User: What is the target?

Expert: It is a bacterial protein containing a type I restriction enzyme R protein N-terminal domain, possibly just one domain of it.

User: Here is the target: MAINTEKARSEMIITPILQEVRRKANYQISLFYGMDFNVDAERGLNGYCDFVISRSKEQLTINAPVMIIVEAKNENIKGGLGQYMAAMLAAQIFHEQEENEIKTIYGAVTTGDIWKFLKLEGTYLFIDLNNYYIKELNKIIGILYQGIQG

And the starting 91-residue minibinder: EEEEDEEDVIVIFIRYEDGYIKVKIRKAAMEKMTSEEFDEFFEALFSIIEELQEDEGGKLSAEELNELFQKHFSGSRFPIEDFEIEFKRRQ

The two are predicted to dock like this:
Amino acid sequence: MAINTEKARSEMIITPILQEVRRKANYQISLFYGMDFNVDAERGLNGYCDFVISRSKEQLTINAPVMIIVEAKNENIKGGLGQYMAAMLAAQIFHEQEENEIKTIYGAVTTGDIWKFLKLEGTYLFIDLNNYYIKELNKIIGILYQGIQG
Amino acid sequence: EEEEDEEDVIVIFIRYEDGYIKVKIRKAAMEKMTSEEFDEFFEALFSIIEELQEDEGGKLSAEELNELFQKHFSGSRFPIEDFEIEFKRRQ
Repeated sequence: MAINTEKARSEMIITPILQEVRRKANYQISLFYGMDFNVDAERGLNGYCDFVISRSKEQLTINAPVMIIVEAKNENIKGGLGQYMAAMLAAQIFHEQEENEIKTIYGAVTTGDIWKFLKLEGTYLFIDLNNYYIKELNKIIGILYQGIQG
Repeated sequence: EEEEDEEDVIVIFIRYEDGYIKVKIRKAAMEKMTSEEFDEFFEALFSIIEELQEDEGGKLSAEELNELFQKHFSGSRFPIEDFEIEFKRRQ
């Protein structure tokens, strides 16, 4: 049974939640999978994240503004976050390169069952001390929906 | 030229119900970090956050908070002296 793998959690739990956020936004946002943000390889600043939500209808390429970056984890939400955090910084740089005024990147790290939320705003990284659990699904969707509103 | 110090830091802000912890890191220090160093930094930071959750209500003194940070960062490859830690609690 593959339901406990990171891929299974992504496909069976996380993706449906993100699609519901997209539906709640009347499909005015796009959802992308498996993003590689590589803005400064010389300094080792390259990032990866599992999901990107852009406030744009374009579904073939990622257009600014990127509003939410989500990282899926199998068990431990605190391990291996370096490339994810680099992806959040890279999204800000992407906005600067695209001359987009949005400077806030929202984030989530999740196993599907447990959700931890972050916000990178300018040079400030805000981390919500609370964890949110799947039994509070409406809160999770609400927080994500607020993130795409900016 | 001398008025650019505010742009030279990245601030990590952890909010309690009744206060916050602010961690300032020089931008130059962050730019020198490898991917492995980022992993170590954020794993340590999230471990600190987990201990703060266990401390129900955030009752640590400033000295105890400093000891907590040193506990989690003492084995890292970057010096904890690159961090400025500000703790404030509402009455």

Where is the site?

Expert: It spans the target's strand around Y124 to D128 and a loop and helix around K78 to M85. The binder's first strand pairs with that strand, and its second helix lies alongside. All structures and binding effects here are computed and may be mistaken.

User: Does I49F/E50R weaken binding?

Expert: No, predicted binding looks unaffected. In the binder's second helix, position 49 stops packing on target I127 and L129, and reversing the charge at 50 removes a salt bridge to target K78. New backbone hydrogen bonds from binder R15 may compensate. The start remains the incumbent, the best design so far.

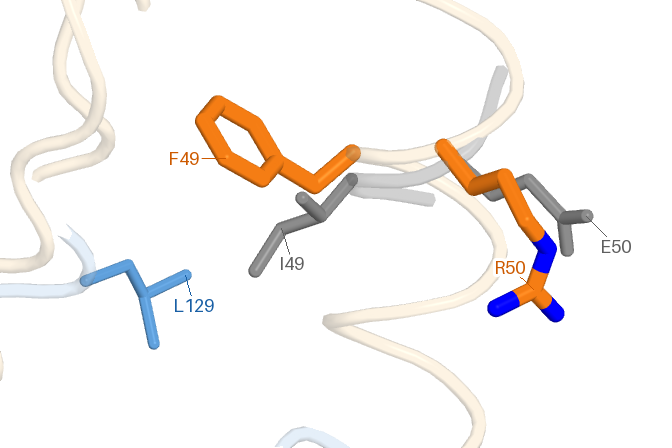
I49F/E50R near target L129, with the old binder overlaid on the new pose: old side chains gray, new ones orange, target residues blue. Throughout, dashed lines are the polar contacts of just the one model drawn; only those that persist from model to model count as bonds in the text.

User: What's V9R/L60I likely to do to binding?

Expert: Likely nothing, by the prediction. Binder position 9, on the first strand, only grazes target T123 either way, and loop position 60 has no lasting contact. Neither substitution is kept.

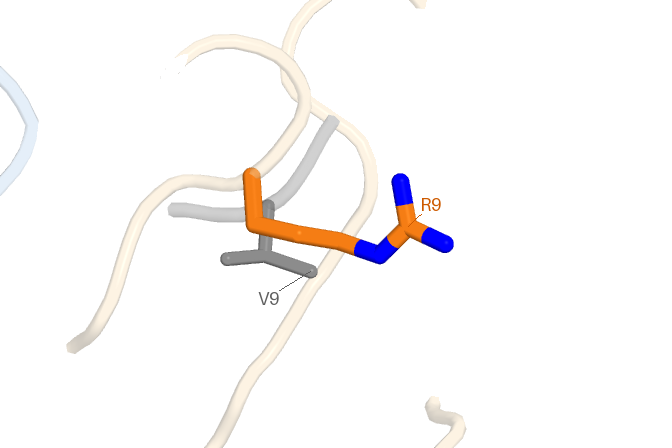
V9R, with no target residue close enough to draw.

User: My colleague thinks L45W/F46Q binds more poorly than the incumbent. Is that true?

Expert: Yes, predicted binding is far weaker, with no reliable placement of the binder. In the second helix, F46 nestles against target K78, L81 and I127, while L45 skims I127. Polar glutamine may suit that greasy patch poorly, or tryptophan may crowd it.

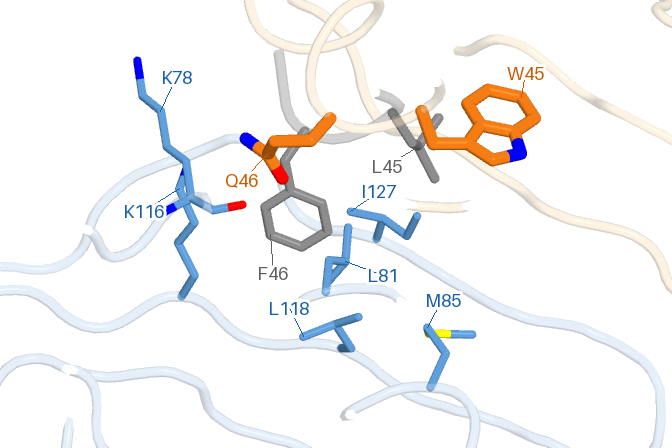
L45W/F46Q among target K78, L81, M85 and I127.

User: Does F38K/I49L/E56P weaken binding?

Expert: No, it is predicted to strengthen it, and becomes the incumbent. In the second helix, K38 only brushes target G82, where phenylalanine packs, while L49 preserves the hydrophobic contact with target I127 and L129. Loop position 56 stays off the target. These contacts don't explain the gain.

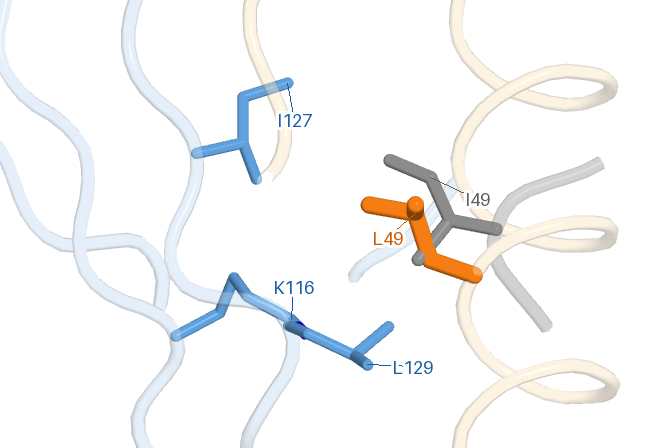
I49L beside target K116, I127 and L129.

User: What's G19S/I21L likely to do?

Expert: Likely enhance binding, as modelled, so both are carried forward. These second-strand positions have no steady target contact before or after. The effect may be indirect: the binder's first strand gains a backbone hydrogen bond from R15 to target I127, plus packing of I14 on I127 and I10 on M85, though some contacts elsewhere go.

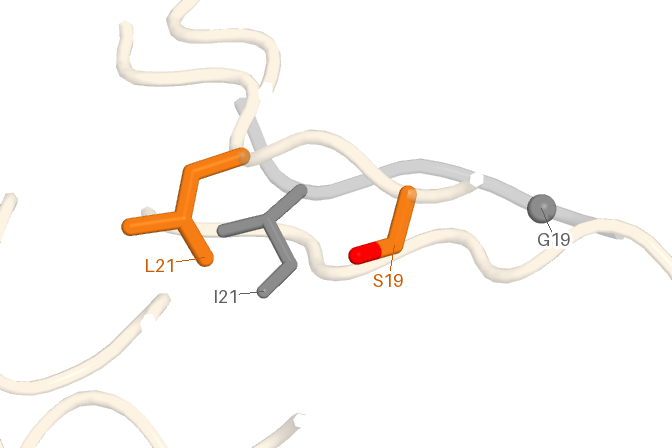
G19S/I21L, with the old binder overlaid and no target residue near enough to show.

User: Is my colleague right that F13M/F46W binds less well than the incumbent?

Expert: Yes, according to the prediction. M13 retains the strand pairing and packing on target Y124 and F126, though without an aromatic ring. W46 reaches target I77 and K116 but loses I127, so the larger ring may fit less well. Either substitution could be responsible.

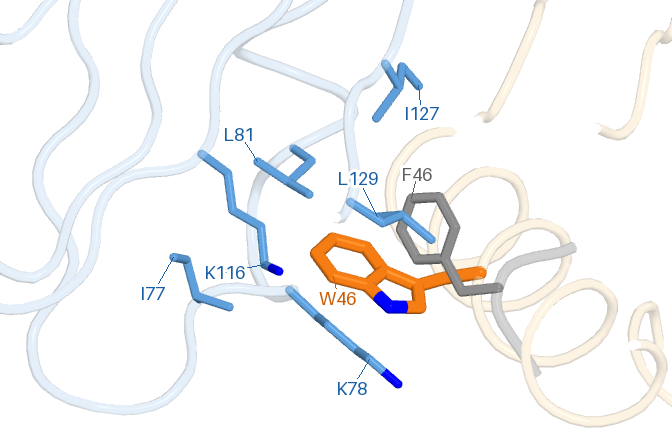
F46W with target I77, K78, L81, K116, I127 and L129.

User: Does K27M/L49N/E50N weaken binding?

Expert: Yes, greatly, in the prediction. Binder position 27, in the first helix, lets go of target T123. N49 puts a polar amide against hydrophobic target L129, N50 loses the K78 salt bridge, and binder F46 leaves I127. Since I49F/E50R tolerates losing that bridge, its loss alone seems an insufficient explanation.

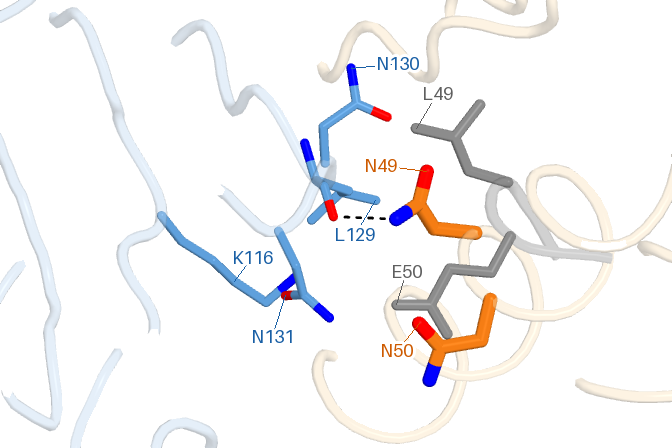
L49N/E50N near target K116, L129 and N130, with the old binder overlaid.

User: What's V11F/R15Y likely to do?

Expert: Likely improve predicted binding, making this the incumbent. Both first-strand positions keep their backbone hydrogen bonds, 11 to target T123 and L125, and 15 to I127 and L129. Position 11 still packs on target Y124, while 15 gives up a salt bridge to D128. Aromatic residues favor strands and might steady the pairing, but neither can be credited alone.

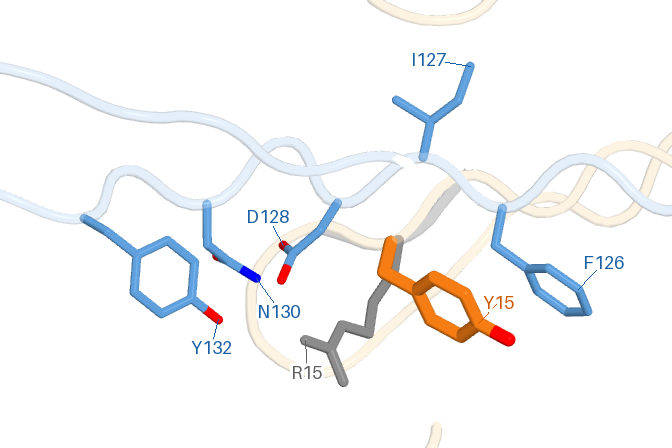
R15Y beside target F126, I127, D128 and N130.

User: My colleague expects K27R/S35P/Q53K to bind more poorly than the incumbent. Does it?

Expert: Yes, the prediction agrees. Binder position 27 still grazes target T123, and 53, in the second helix, stays clear. P35, early in that helix, packs on target Q83, which serine only skims. That closer contact doesn't account for the decline.

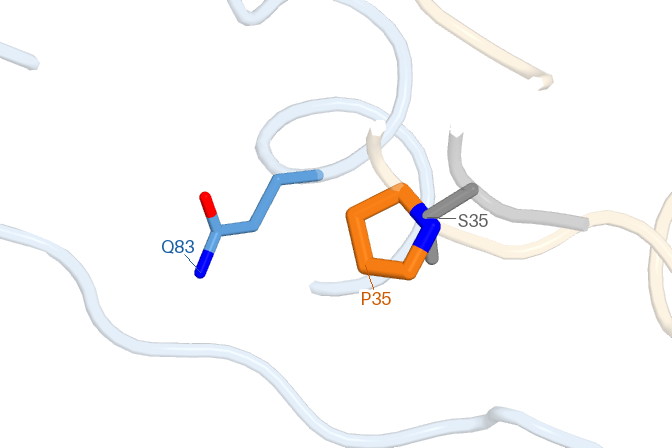
S35P next to target Q83.

User: Does I10N/Y20F weaken binding?

Expert: Yes, sharply, as computed. Binder position 10, on the first strand, only brushes target T123 either way, and 20, on the second, makes no steady contact. Yet the pose shifts, and binder F42 and F46 lose target I127 and L129 respectively. Asparagine favors strands less than isoleucine and may unsettle this one.

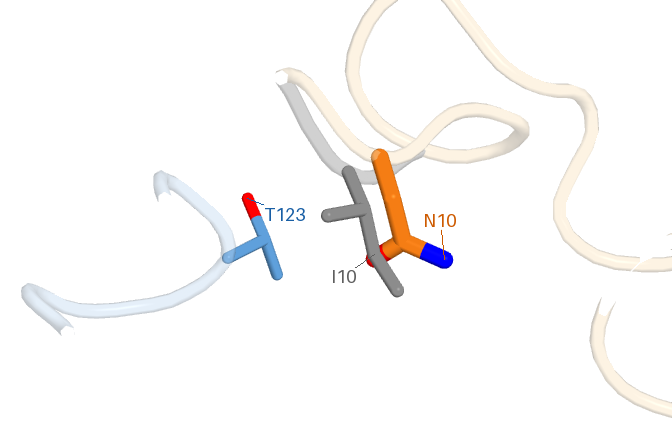
I10N near target T123.

User: What's Y20F/E50D likely to do?

Expert: Likely diminish predicted binding, by a lot. Aspartate keeps the charge at binder position 50 but is shorter, and the bridge to target K78 disappears, as does binder F46's contact with I127. F20 remains off the target, though losing its hydroxyl could matter within the binder.

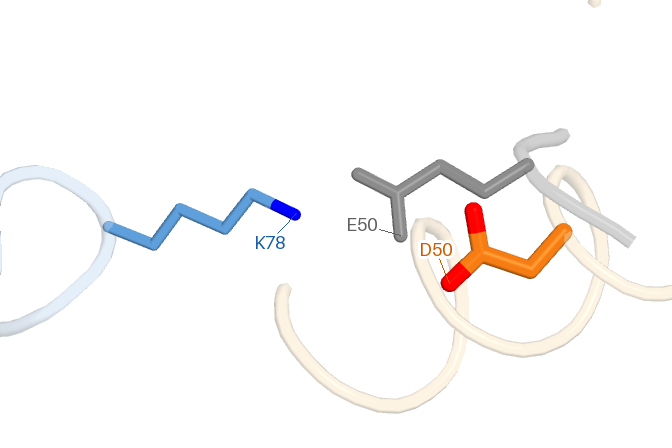
E50D and target K78.

User: Does I10N/F42L bind more poorly than the incumbent, as my colleague believes?

Expert: Yes, far more poorly in the model. In the second helix, F42 spans target L81, M85, L125 and I127, whereas the smaller leucine reaches only L81 and M85. Binder N10 loses its faint touch on target T123, and the pose moves. An underfilled patch is plausible, but I10N may contribute too.

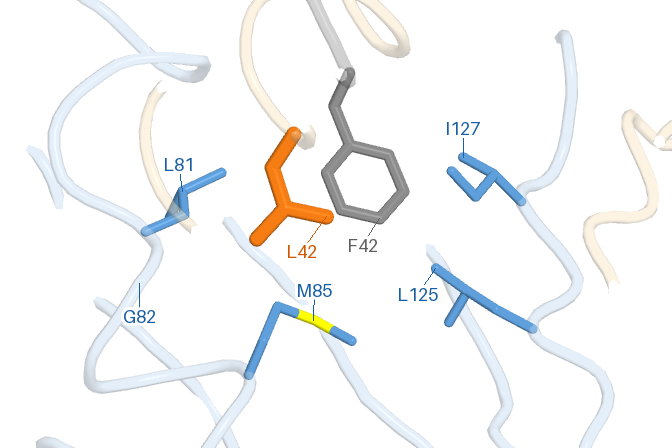
F42L facing target L81, M85, L125 and I127.

User: Does I10N/Q53K weaken binding?

Expert: Yes, the predicted drop is large. Binder N10 now forms backbone hydrogen bonds with target T123 and L125 and packs on Y124, while K53 just reaches L129 and N130. Added contacts don't explain a loss, but I10N recurs, which suggests that isoleucine supports the binder's own structure.

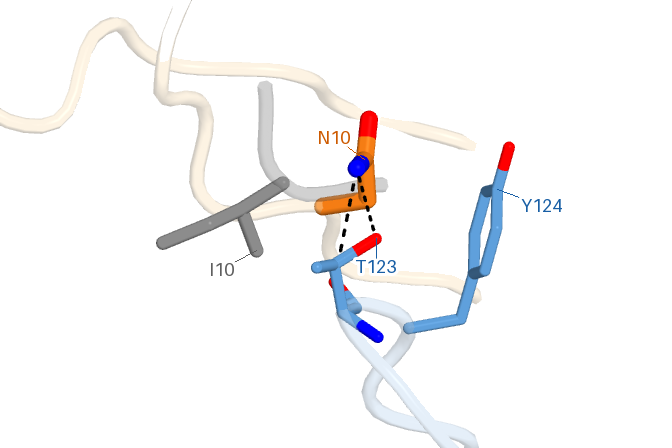
I10N alongside target T123 and Y124.

User: What's K27R/L52I likely to do?

Expert: Likely reduce binding, as modelled. Binder position 27 keeps its charge and light touch on target T123, and 52 has no steady contact either way. Binder F42 loses target L81, perhaps because isoleucine, which suits helices less than leucine, disturbs the second helix.

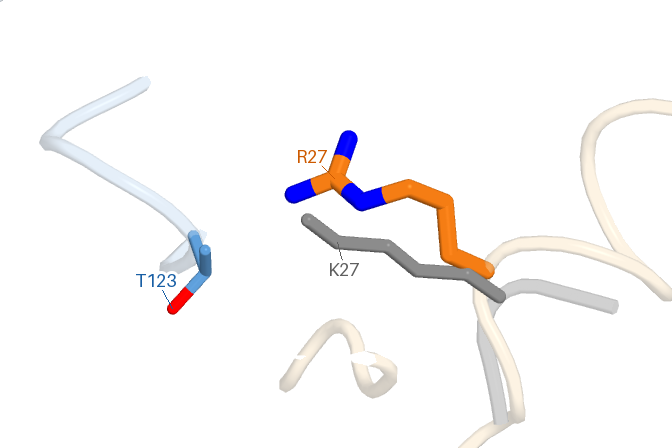
K27R near target T123.

User: My colleague says Y15P/Y16K binds less well than the incumbent. True?

Expert: Yes, predicted binding is much weaker, and no dependable pose emerges. Binder Y15 makes backbone hydrogen bonds with target I127 and L129, and Y16 rests on L129 and N130. Proline lacks a backbone NH and probably breaks the pairing, while lysine removes the neighboring ring.

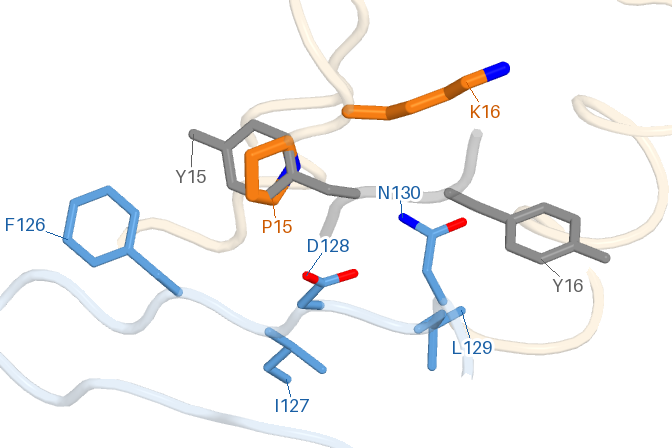
Y15P/Y16K overlaid on the earlier pose, beside target F126 to N130.

User: Does E7A/I10N weaken binding?

Expert: Yes, severely, by the prediction. Binder loop position 7 has no lasting contact, and 10 still grazes target T123. The pose shifts, and binder residues 15 to 17 lose contacts with target L129 and N130. Every variant carrying I10N fares far worse, which implicates it, although it never appears alone.

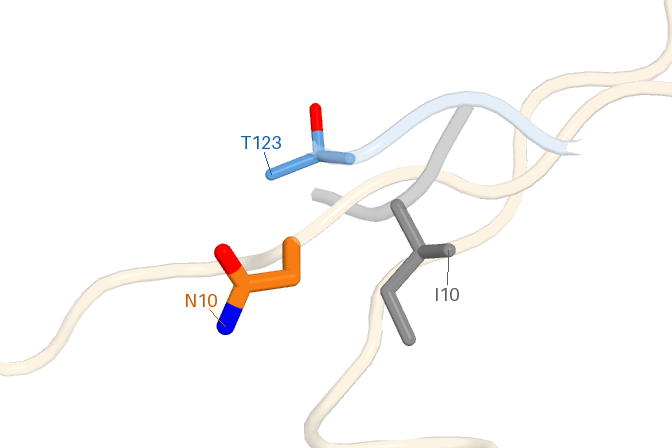
I10N near target T123, with the old binder overlaid on the new pose.

User: Which design is best overall?

Expert: The one carrying V11F/R15Y/G19S/I21L/F38K/I49L/E56P, which has a confidently modelled interface and is predicted to bind far better than the start.

Its sequence is: EEEEDEEDVIFIFIYYEDSYLKVKIRKAAMEKMTSEEKDEFFEALFSILEELQEDPGGKLSAEELNELFQKHFSGSRFPIEDFEIEFKRRQ

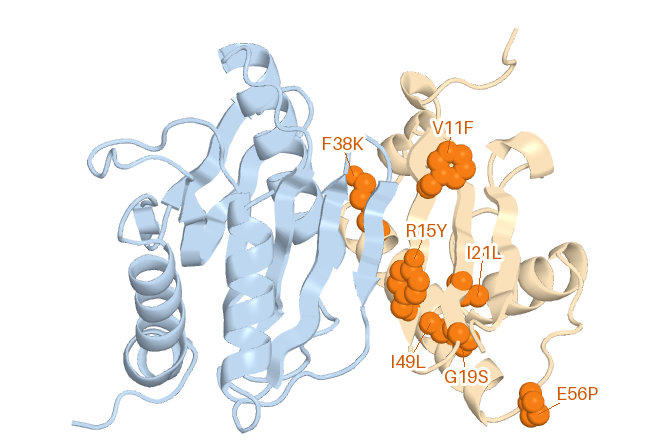
The final complex, with the target pale blue, the binder pale orange and side chains that differ from the start as orange spheres.

User: What does this target want from a binder?

Expert: The predictions favor an unbroken strand, with binder positions 11, 13 and 15 hydrogen-bonding through their backbones to target T123, L125, I127 and L129. The best design has aromatic residues at all three and at 16, with isoleucines 12 and 14 against the target's aliphatic side chains.

In the binder's second helix, they favor phenylalanines at 42 and 46 to cover target L81, M85, L125 and I127, and a hydrophobic residue at 49. D39 hydrogen-bonds to the backbone of target L81 and G82, though no variant tests it. Glutamate at 50 reaches target K78, but that bridge is not always needed.

With the caveat that these substitutions all come in combinations, the predictions argue against proline in the pairing strand, asparagine at 10 or 49, and replacing either helix phenylalanine. They also favor keeping binder I10 and Y20, despite how little either touches the target.